A nanobody against archaeal ribosomal protein L14e

The starting design was a nanobody seated against L14e, a protein of the archaeal 50S ribosomal subunit, with all three of its complementarity-determining regions (CDRs) in contact. Every structure and binding effect described here was computed, not measured.

Target sequence: MVVERGRVCTKLLGREAGNICAITERVDKNFAMVVGPNVRKRRCNITHLELHDTKLELPDEASDDDFINELTKMIQ

Starting nanobody: QVQLVESGGGLVQPGGSLRLSCAASGFTFRKLVVNWYRQVPGQGLEWVTSISSKGIILYADSVKGRFTVSRDNPKSTVSLQMNSLKPEDTGVYYCMAMNTSLLGIKHWGQGTQVTVSS

In silico complex, binder last:
């Protein structure tokens, strides 16, 4: 799985463990920005994520709220 | 069929130590991520520590340096060594296990009481 914008993940560790999120951008080789319905927008160590086959296909100009809305549809 | 059982709780004086255990059955243990949470009376659950299937460990700031988590995959257990205990560590300690699949299910133990008091 590629670490890229739109990649659907699960947070593995910390207070948000088990919550679905998506990568909004790769920060560097170790970190990515993530957002989810129950995941605060912040930098996250890529090793703390389980990457899934699913990738959100949203326009380049899509907002973080657009990502959250798509993820919310997946968990309903 | 899928079970987590915590043990090792008890009453201890400030500065003392306890070792909690979380025993898993009905799982492929080596693939699980295990988290410890605690419930303080009158408050919600507080995350304490995590240990991934690959052995990556993270601690809450409030316990870092005092608590040590470890796993024993052949025995299907996770242990939490708690040293230099303080009254604010009092609470019911739960282990939670999850697999890493999309929309994976969280499994909770029944909890074990830890009381730090004079």
């Amino acid at each position: 799985m590629v670490v890229e914008r739109g990649r659907v993940c699960t947070k593995l560790l910390g207070r948000e463990a088990g919550n679905i999120c998506a990568i909004t951008e790769r920060v560097d080789k170790n970190f990515a920005m993530v957002v989810g319905p129950n995941v605060r927008k912040r930098r996250c160590n890529i090793t703390h994520l389980e990457l899934h086959d699913t990738k959100l296909e949203l326009p380049d100009e899509a907002s973080d709220d657009d990502f959250i809305n798509e993820l919310t549809k997946m968990i309903q | 069929q899928v079970q987590l059982v915590e043990s090792g709780g008890g009453l201890v004086q400030p500065g003392g130590s306890l070792r909690l255990s979380c025993a898993a059955s009905g799982f492929t243990f080596r693939k699980l991520v295990v988290n410890w949470y605690r419930q303080v009376p009158g408050q919600g659950l507080e995350w304490v520590t995590s240990i991934s299937s690959k052995g990556i460990i993270l601690y809450a700031d409030s316990v870092k340096g005092r608590f040590t988590v470890s796993r024993d995959n052949p025995k299907s257990t996770v242990s939490l060594q708690m040293n230099s205990l303080k009254p604010e560590d009092t609470g019911v300690y739960y282990c939670m296990a999850m697999n890493t699949s999309l929309l994976g299910i969280k499994h909770w133990g029944q909890g074990t009481q830890v009381t730090v008091s004079s």

Residues are numbered sequentially along each chain, not by an antibody scheme. The site centred on the target's loop from Leu12 to Ala17. The nanobody's Val33, Met98 and Thr100 gathered around Leu12 of that loop, its Ser50, Ile56 and Leu58 around Leu13, and its framework Trp47 lay over Gly14 and Arg15. In CDR3, Lys106 hydrogen-bonded to the backbone of target Ala17, while Leu102 reached a second patch formed by target Ile20, His52 and Met74.

The first trial changed Asn35 to Arg in CDR1, where the asparagine had only grazed target Leu12, Leu13, Gly14 and Ala17. The change was predicted to be strongly deleterious. No reliable pose emerged, perhaps because a long, charged side chain could not fit so close beneath the target loop. The starting sequence remained the working design.

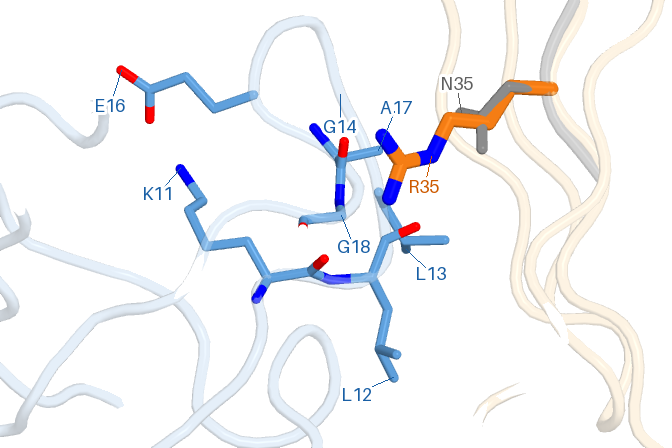
Asn35 to Arg, overlaid on the earlier pose near target Leu12, Leu13, Gly14 and Ala17, with the old side chain gray, the new one orange and target residues blue. Throughout, dashed lines are the polar contacts of just the one model drawn; only those that persist from model to model count as bonds in the text.

The second trial combined Ile56 to Thr in CDR2 with Leu102 to Ile in CDR3. Ile56 had rested against target Leu13, and Leu102 against target Ile20, His52 and Met74. The pair scored about level with the working design and was not kept. Both replacements held the same partners, suggesting some tolerance of modest changes in shape.

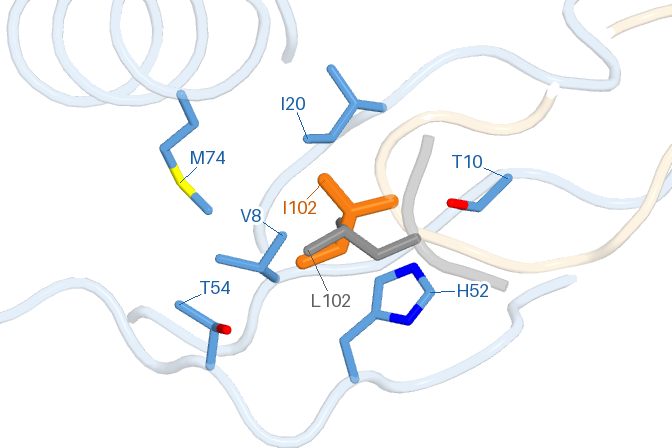
Leu102 to Ile, with target Ile20, His52 and Met74.

In the third trial the change was Met96 to Gln, at the base of CDR3, where methionine brushed target Ala17. The modelled interaction got weaker. Glutamine found no lasting contact, and the binder's Leu102 lost target Ile20. The nonpolar methionine may have helped to position CDR3, and it was retained.

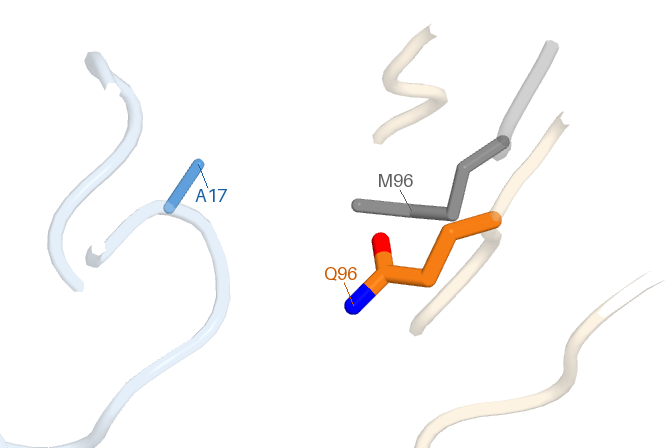
Met96 to Gln, with target Ala17.

The fourth trial changed Met98 to Leu, at a CDR3 position covering target Leu12, Ala17 and Gly18. This was predicted to be neutral and was set aside. Leucine kept Leu12 and Gly18 but not Ala17, and the binder's Leu102 slipped off target Ile20. A similarly sized hydrophobic residue apparently did much the same job.

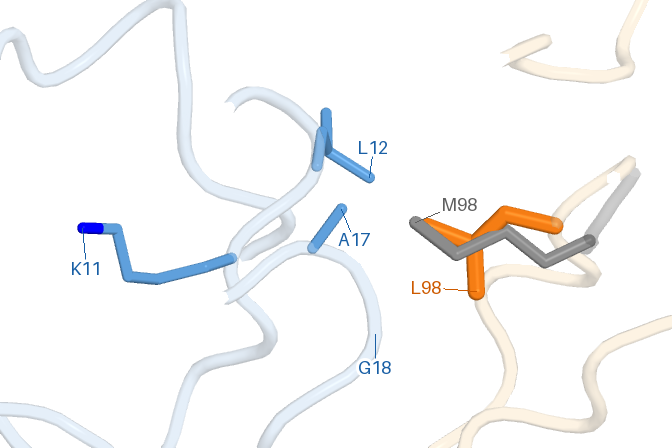
Met98 to Leu, beside target Leu12, Ala17 and Gly18.

The fifth trial, Leu102 to Tyr, altered the residue lying on target Ile20, His52 and Met74. It came out behind in the prediction. Tyrosine retained only Met74, although the binder's Met98 gained target Thr10. The larger, more polar ring probably suited this patch less well than leucine or isoleucine.

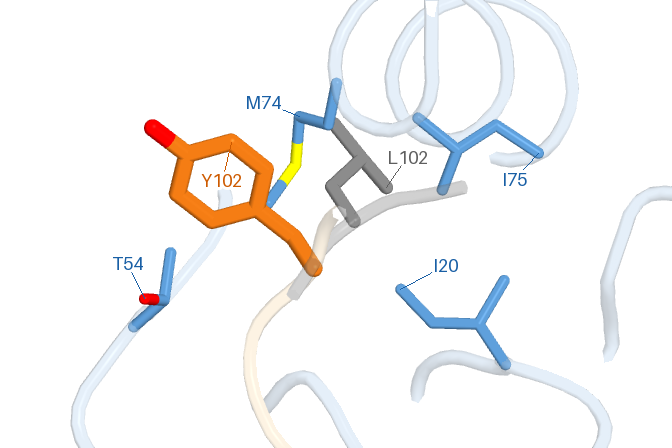
Leu102 to Tyr near target Ile20, Met74 and Ile75, with the old binder overlaid on the new pose.

The sixth trial changed Ile56 to Tyr, replacing a CDR2 contact with target Leu13. The modelled interaction was essentially unchanged, and isoleucine stayed. Tyrosine leaned on target Thr47 instead, so one contact may have compensated for the other.

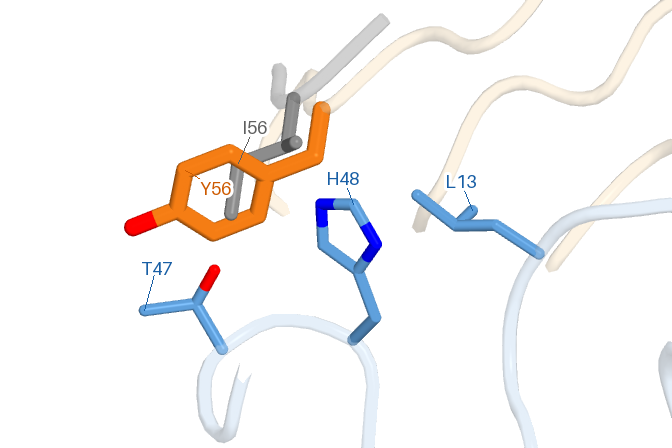
Ile56 to Tyr, with target Leu13, Thr47 and His48.

The seventh trial joined Ser52 to Thr in CDR2 with Met98 to Phe in CDR3. The serine had scarcely reached target Leu13, while the methionine covered target Leu12, Ala17 and Gly18. The pair scored above the working design, and both changes were carried forward.

Thr52 met target Leu12 and Leu13, and Phe98 added target Thr10 to methionine's partners. Elsewhere in the binder, Tyr37 hydrogen-bonded to the backbone of target Arg15, Thr100 reached target Thr10 and Leu103 reached target His52, while Leu102 lost target Ile20 and Met74. Fuller nonpolar packing around the loop was a plausible cause, though this trial could not divide the credit.

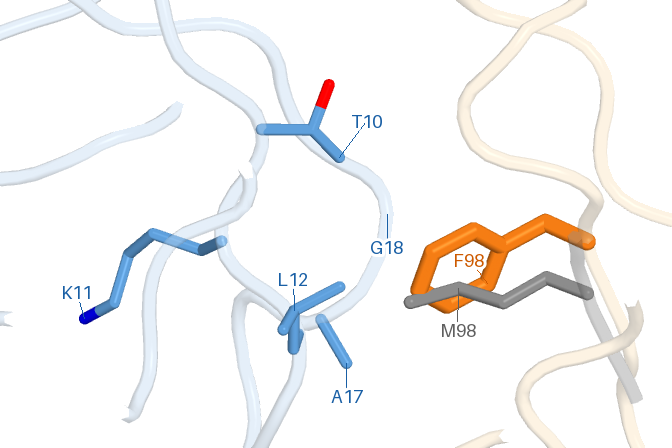
Met98 to Phe, with target Thr10, Leu12, Ala17 and Gly18.

The eighth trial changed Phe98 to Lys and Thr100 to Asn. The ring had touched target Thr10, Leu12, Ala17 and Gly18, and the threonine target Thr10 and Glu50. The variant fell far behind in the prediction and could not be placed with confidence. Burying a charge on a largely nonpolar surface was a likely cost, but the asparagine may also have contributed.

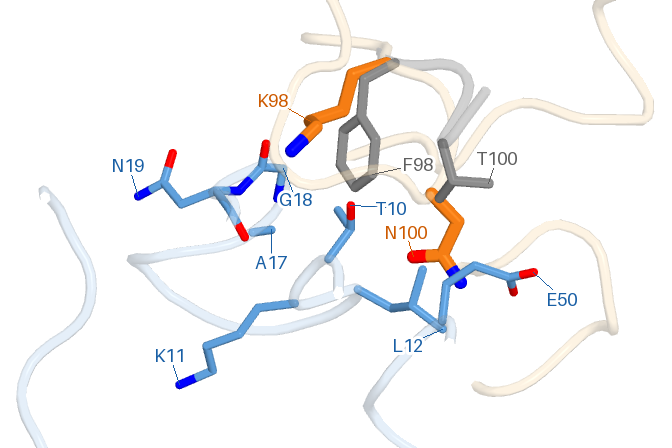
Phe98 to Lys and Thr100 to Asn, overlaid on the earlier pose near target Thr10, Leu12, Gly18 and Glu50.

The ninth trial changed Phe98 to Ile alone, over the same target Thr10, Leu12, Ala17 and Gly18. It scored below the working design. Isoleucine kept all but Thr10. The binder's Thr100 also lost that residue and its Thr52 lost target Leu12, although its Asn35 gained a hydrogen bond to the Leu12 backbone. The broad phenyl ring seemed to fill this space better than a smaller, branched side chain.

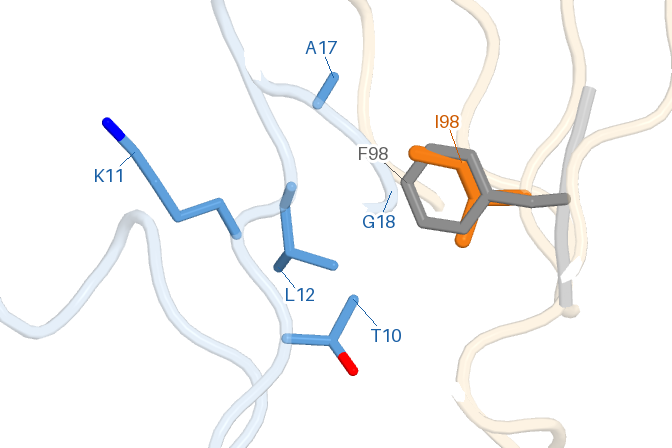
Phe98 to Ile, facing target Thr10, Leu12, Ala17 and Gly18.

The tenth trial changed Asn99 to Gly, at a CDR3 position with no persistent target contact. The change was predicted to be beneficial and entered the working design. Glycine made no steady contact either, but its neighbours shifted: Thr100 exchanged target Thr10 for Leu12, Leu102 gained target His52 and Met74, and Leu103 left His52. Glycine's backbone freedom may have let CDR3 settle more comfortably.

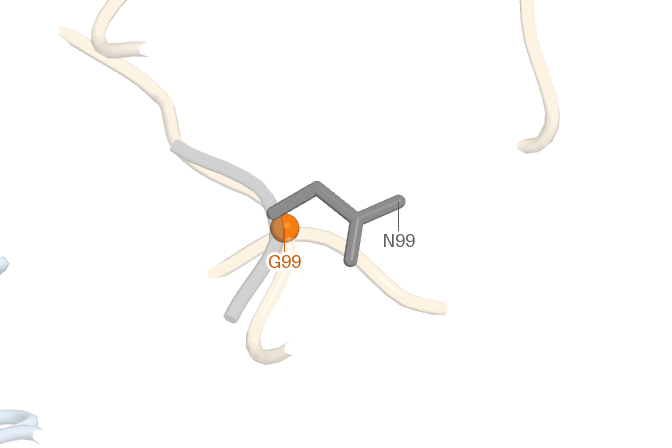
Asn99 to Gly, with no target residue near enough to be drawn.

The eleventh trial paired Ser50 to Pro in CDR2 with Thr100 to Ser in CDR3. Ser50 had touched target Leu13 and hydrogen-bonded to the backbone of target Gly14, while Thr100 lay against target Leu12 and Glu50. The modelled interaction got much weaker, with no dependable pose. Proline restricts the backbone and lacks an amide hydrogen, so it may have distorted the binder's strand, though its effect was not isolated.

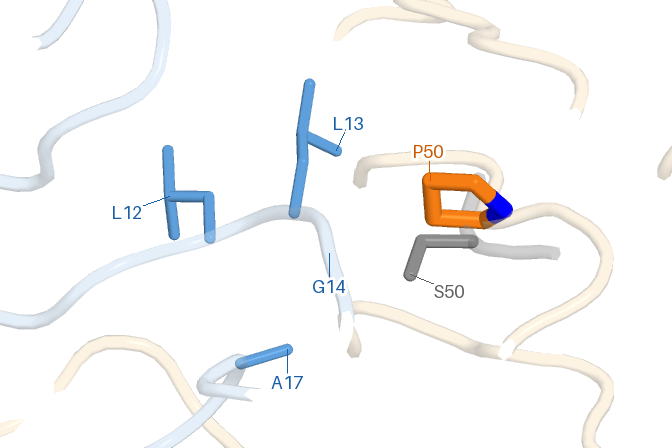
Ser50 to Pro, with target Leu12, Leu13 and Gly14.

The twelfth trial changed Ser50 to Gly, removing the side chain beside target Leu13 and Gly14. This came out far ahead in the prediction and became the working design. Glycine only skimmed Leu13, and the serine's hydrogen bond was gone. However, the binder's Asn35 now bonded to the backbone of target Leu12 and pressed against Leu13, and its Tyr37 bonded to the backbone of target Gly14, while its Thr100 lost Leu12. The extra room probably let the target loop settle against these other polar groups.

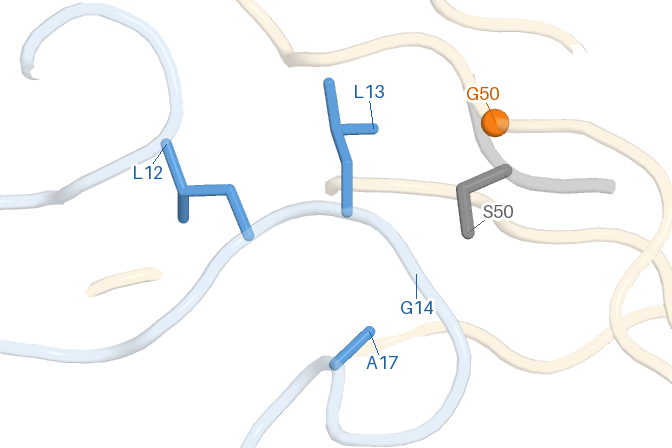
Ser50 to Gly, with target Leu12, Leu13 and Gly14.

In the thirteenth trial, Leu103 to Ile altered a CDR3 residue resting on Ile75 in a target helix. The prediction was neutral, and leucine was kept. Isoleucine made the same contact, suggesting that the exact branching mattered little.

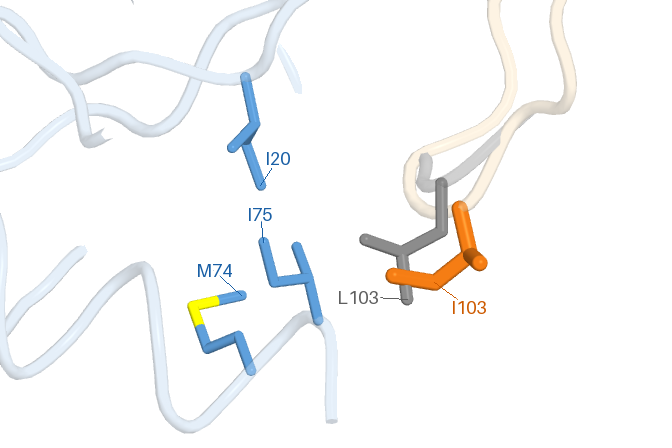
Leu103 to Ile, near target Ile20, Met74 and Ile75.

The fourteenth trial combined Thr52 to Arg with Leu102 to Tyr. The threonine had contacted target Leu12 and Leu13, and the leucine target Ile20, His52 and Met74. The pair scored far below the working design.

Arginine kept Leu12, hydrogen-bonded to the backbone of target Thr47 and formed a salt bridge with target Glu50, and tyrosine kept leucine's partners. Yet target Leu13 lost contact with binder positions 52 and 35, and target Ile75 with binder Leu103. The new polar bonds apparently did not repay the disturbed packing. Tyr102 had already scored poorly alone, so arginine could not be assigned all the blame.

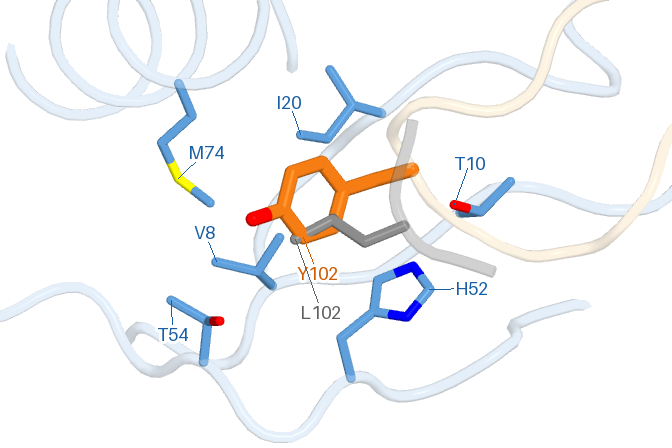
Leu102 to Tyr, with target Ile20, His52 and Met74.

The fifteenth trial, Phe98 to Tyr, added a hydroxyl to the ring lying over target Leu12, Ala17 and Gly18. It was predicted to be strongly deleterious. Tyrosine preserved those contacts and added hydrogen bonds to the backbone of target Lys11, Leu12 and Gly18, so the contacts did not explain the result. Dehydrating the hydroxyl and fitting it into a tight space may have cost more than the bonds returned.

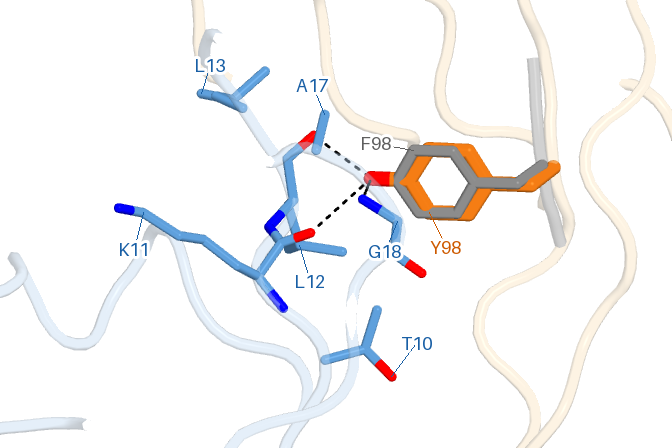
Phe98 to Tyr, among target Lys11, Leu12, Ala17 and Gly18.

The sixteenth trial changed Leu58 to Asn in CDR2, where leucine spanned target Leu13 and His48. The variant came out about even in the prediction and was not adopted. Asparagine touched only His48, implying that this position's contact with Leu13 was dispensable.

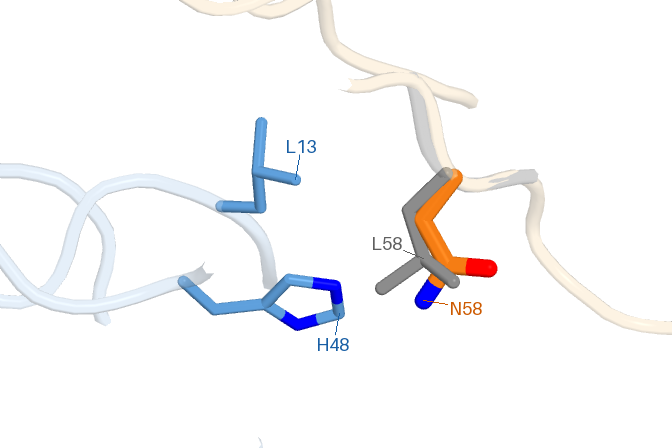
Leu58 to Asn, with target Leu13 and His48.

The seventeenth trial changed Thr100 to Gly, removing a CDR3 side chain that lay against target Glu50. The modelled interaction held steady, and threonine stayed. Glycine made only glancing contact with target Glu50 and His52, while the binder's Phe98 gained target Thr10, which may have offset a small loss.

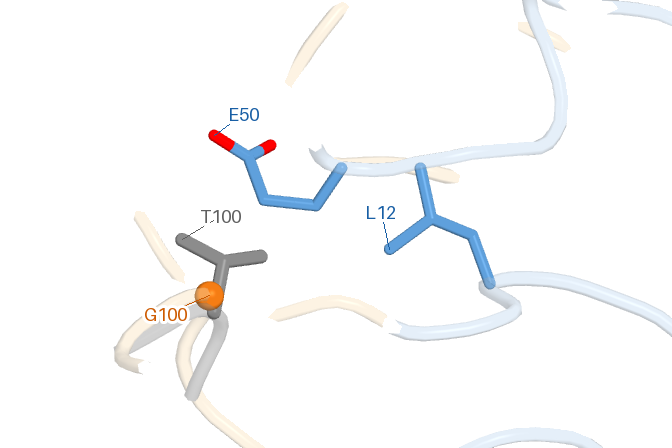
Thr100 to Gly, with target Leu12 and Glu50.

The best design overall was that of the twelfth trial. It carried Ser50 to Gly, Ser52 to Thr, Met98 to Phe and Asn99 to Gly, scored far above the start, and had a confidently predicted interface.

Final nanobody: QVQLVESGGGLVQPGGSLRLSCAASGFTFRKLVVNWYRQVPGQGLEWVTGITSKGIILYADSVKGRFTVSRDNPKSTVSLQMNSLKPEDTGVYYCMAFGTSLLGIKHWGQGTQVTVSS

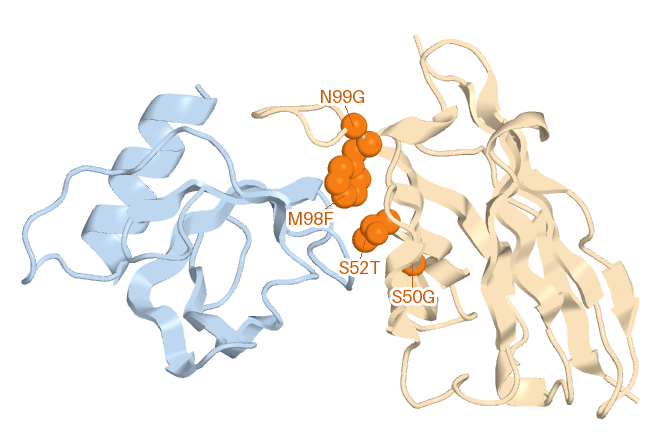
The whole final complex, with the target pale blue, the binder pale orange and the side chains that differ from the start as orange spheres.

The predictions favored a binder that enclosed the target's Leu12 and Leu13 with nonpolar surface while hydrogen-bonding to the backbone of their loop. On the nanobody, Val33, Trp47, Thr52, Met96 and Phe98 supplied packing along the loop, and Asn35, Tyr37 and Lys106 supplied the bonds. Position 98 did best with a nonpolar aromatic ring. Glycine was preferred at 50, probably for room, and at 99, probably for flexibility. Leucine or isoleucine at 102 and 103 suited the patch around target Ile20, Met74 and Ile75, while binder positions 56, 58 and 100 each tolerated some substitution.

The predictions disfavored Arg at 35, Gln at 96, Ile or Tyr in place of Phe98, and Tyr at 102. Lys98 with Asn100, Pro50 with Ser100, and Arg52 with Tyr102 fared very poorly as pairs. Overall, a close fit around the target loop appeared to matter more to predicted binding than extra polar bonds from bulkier side chains.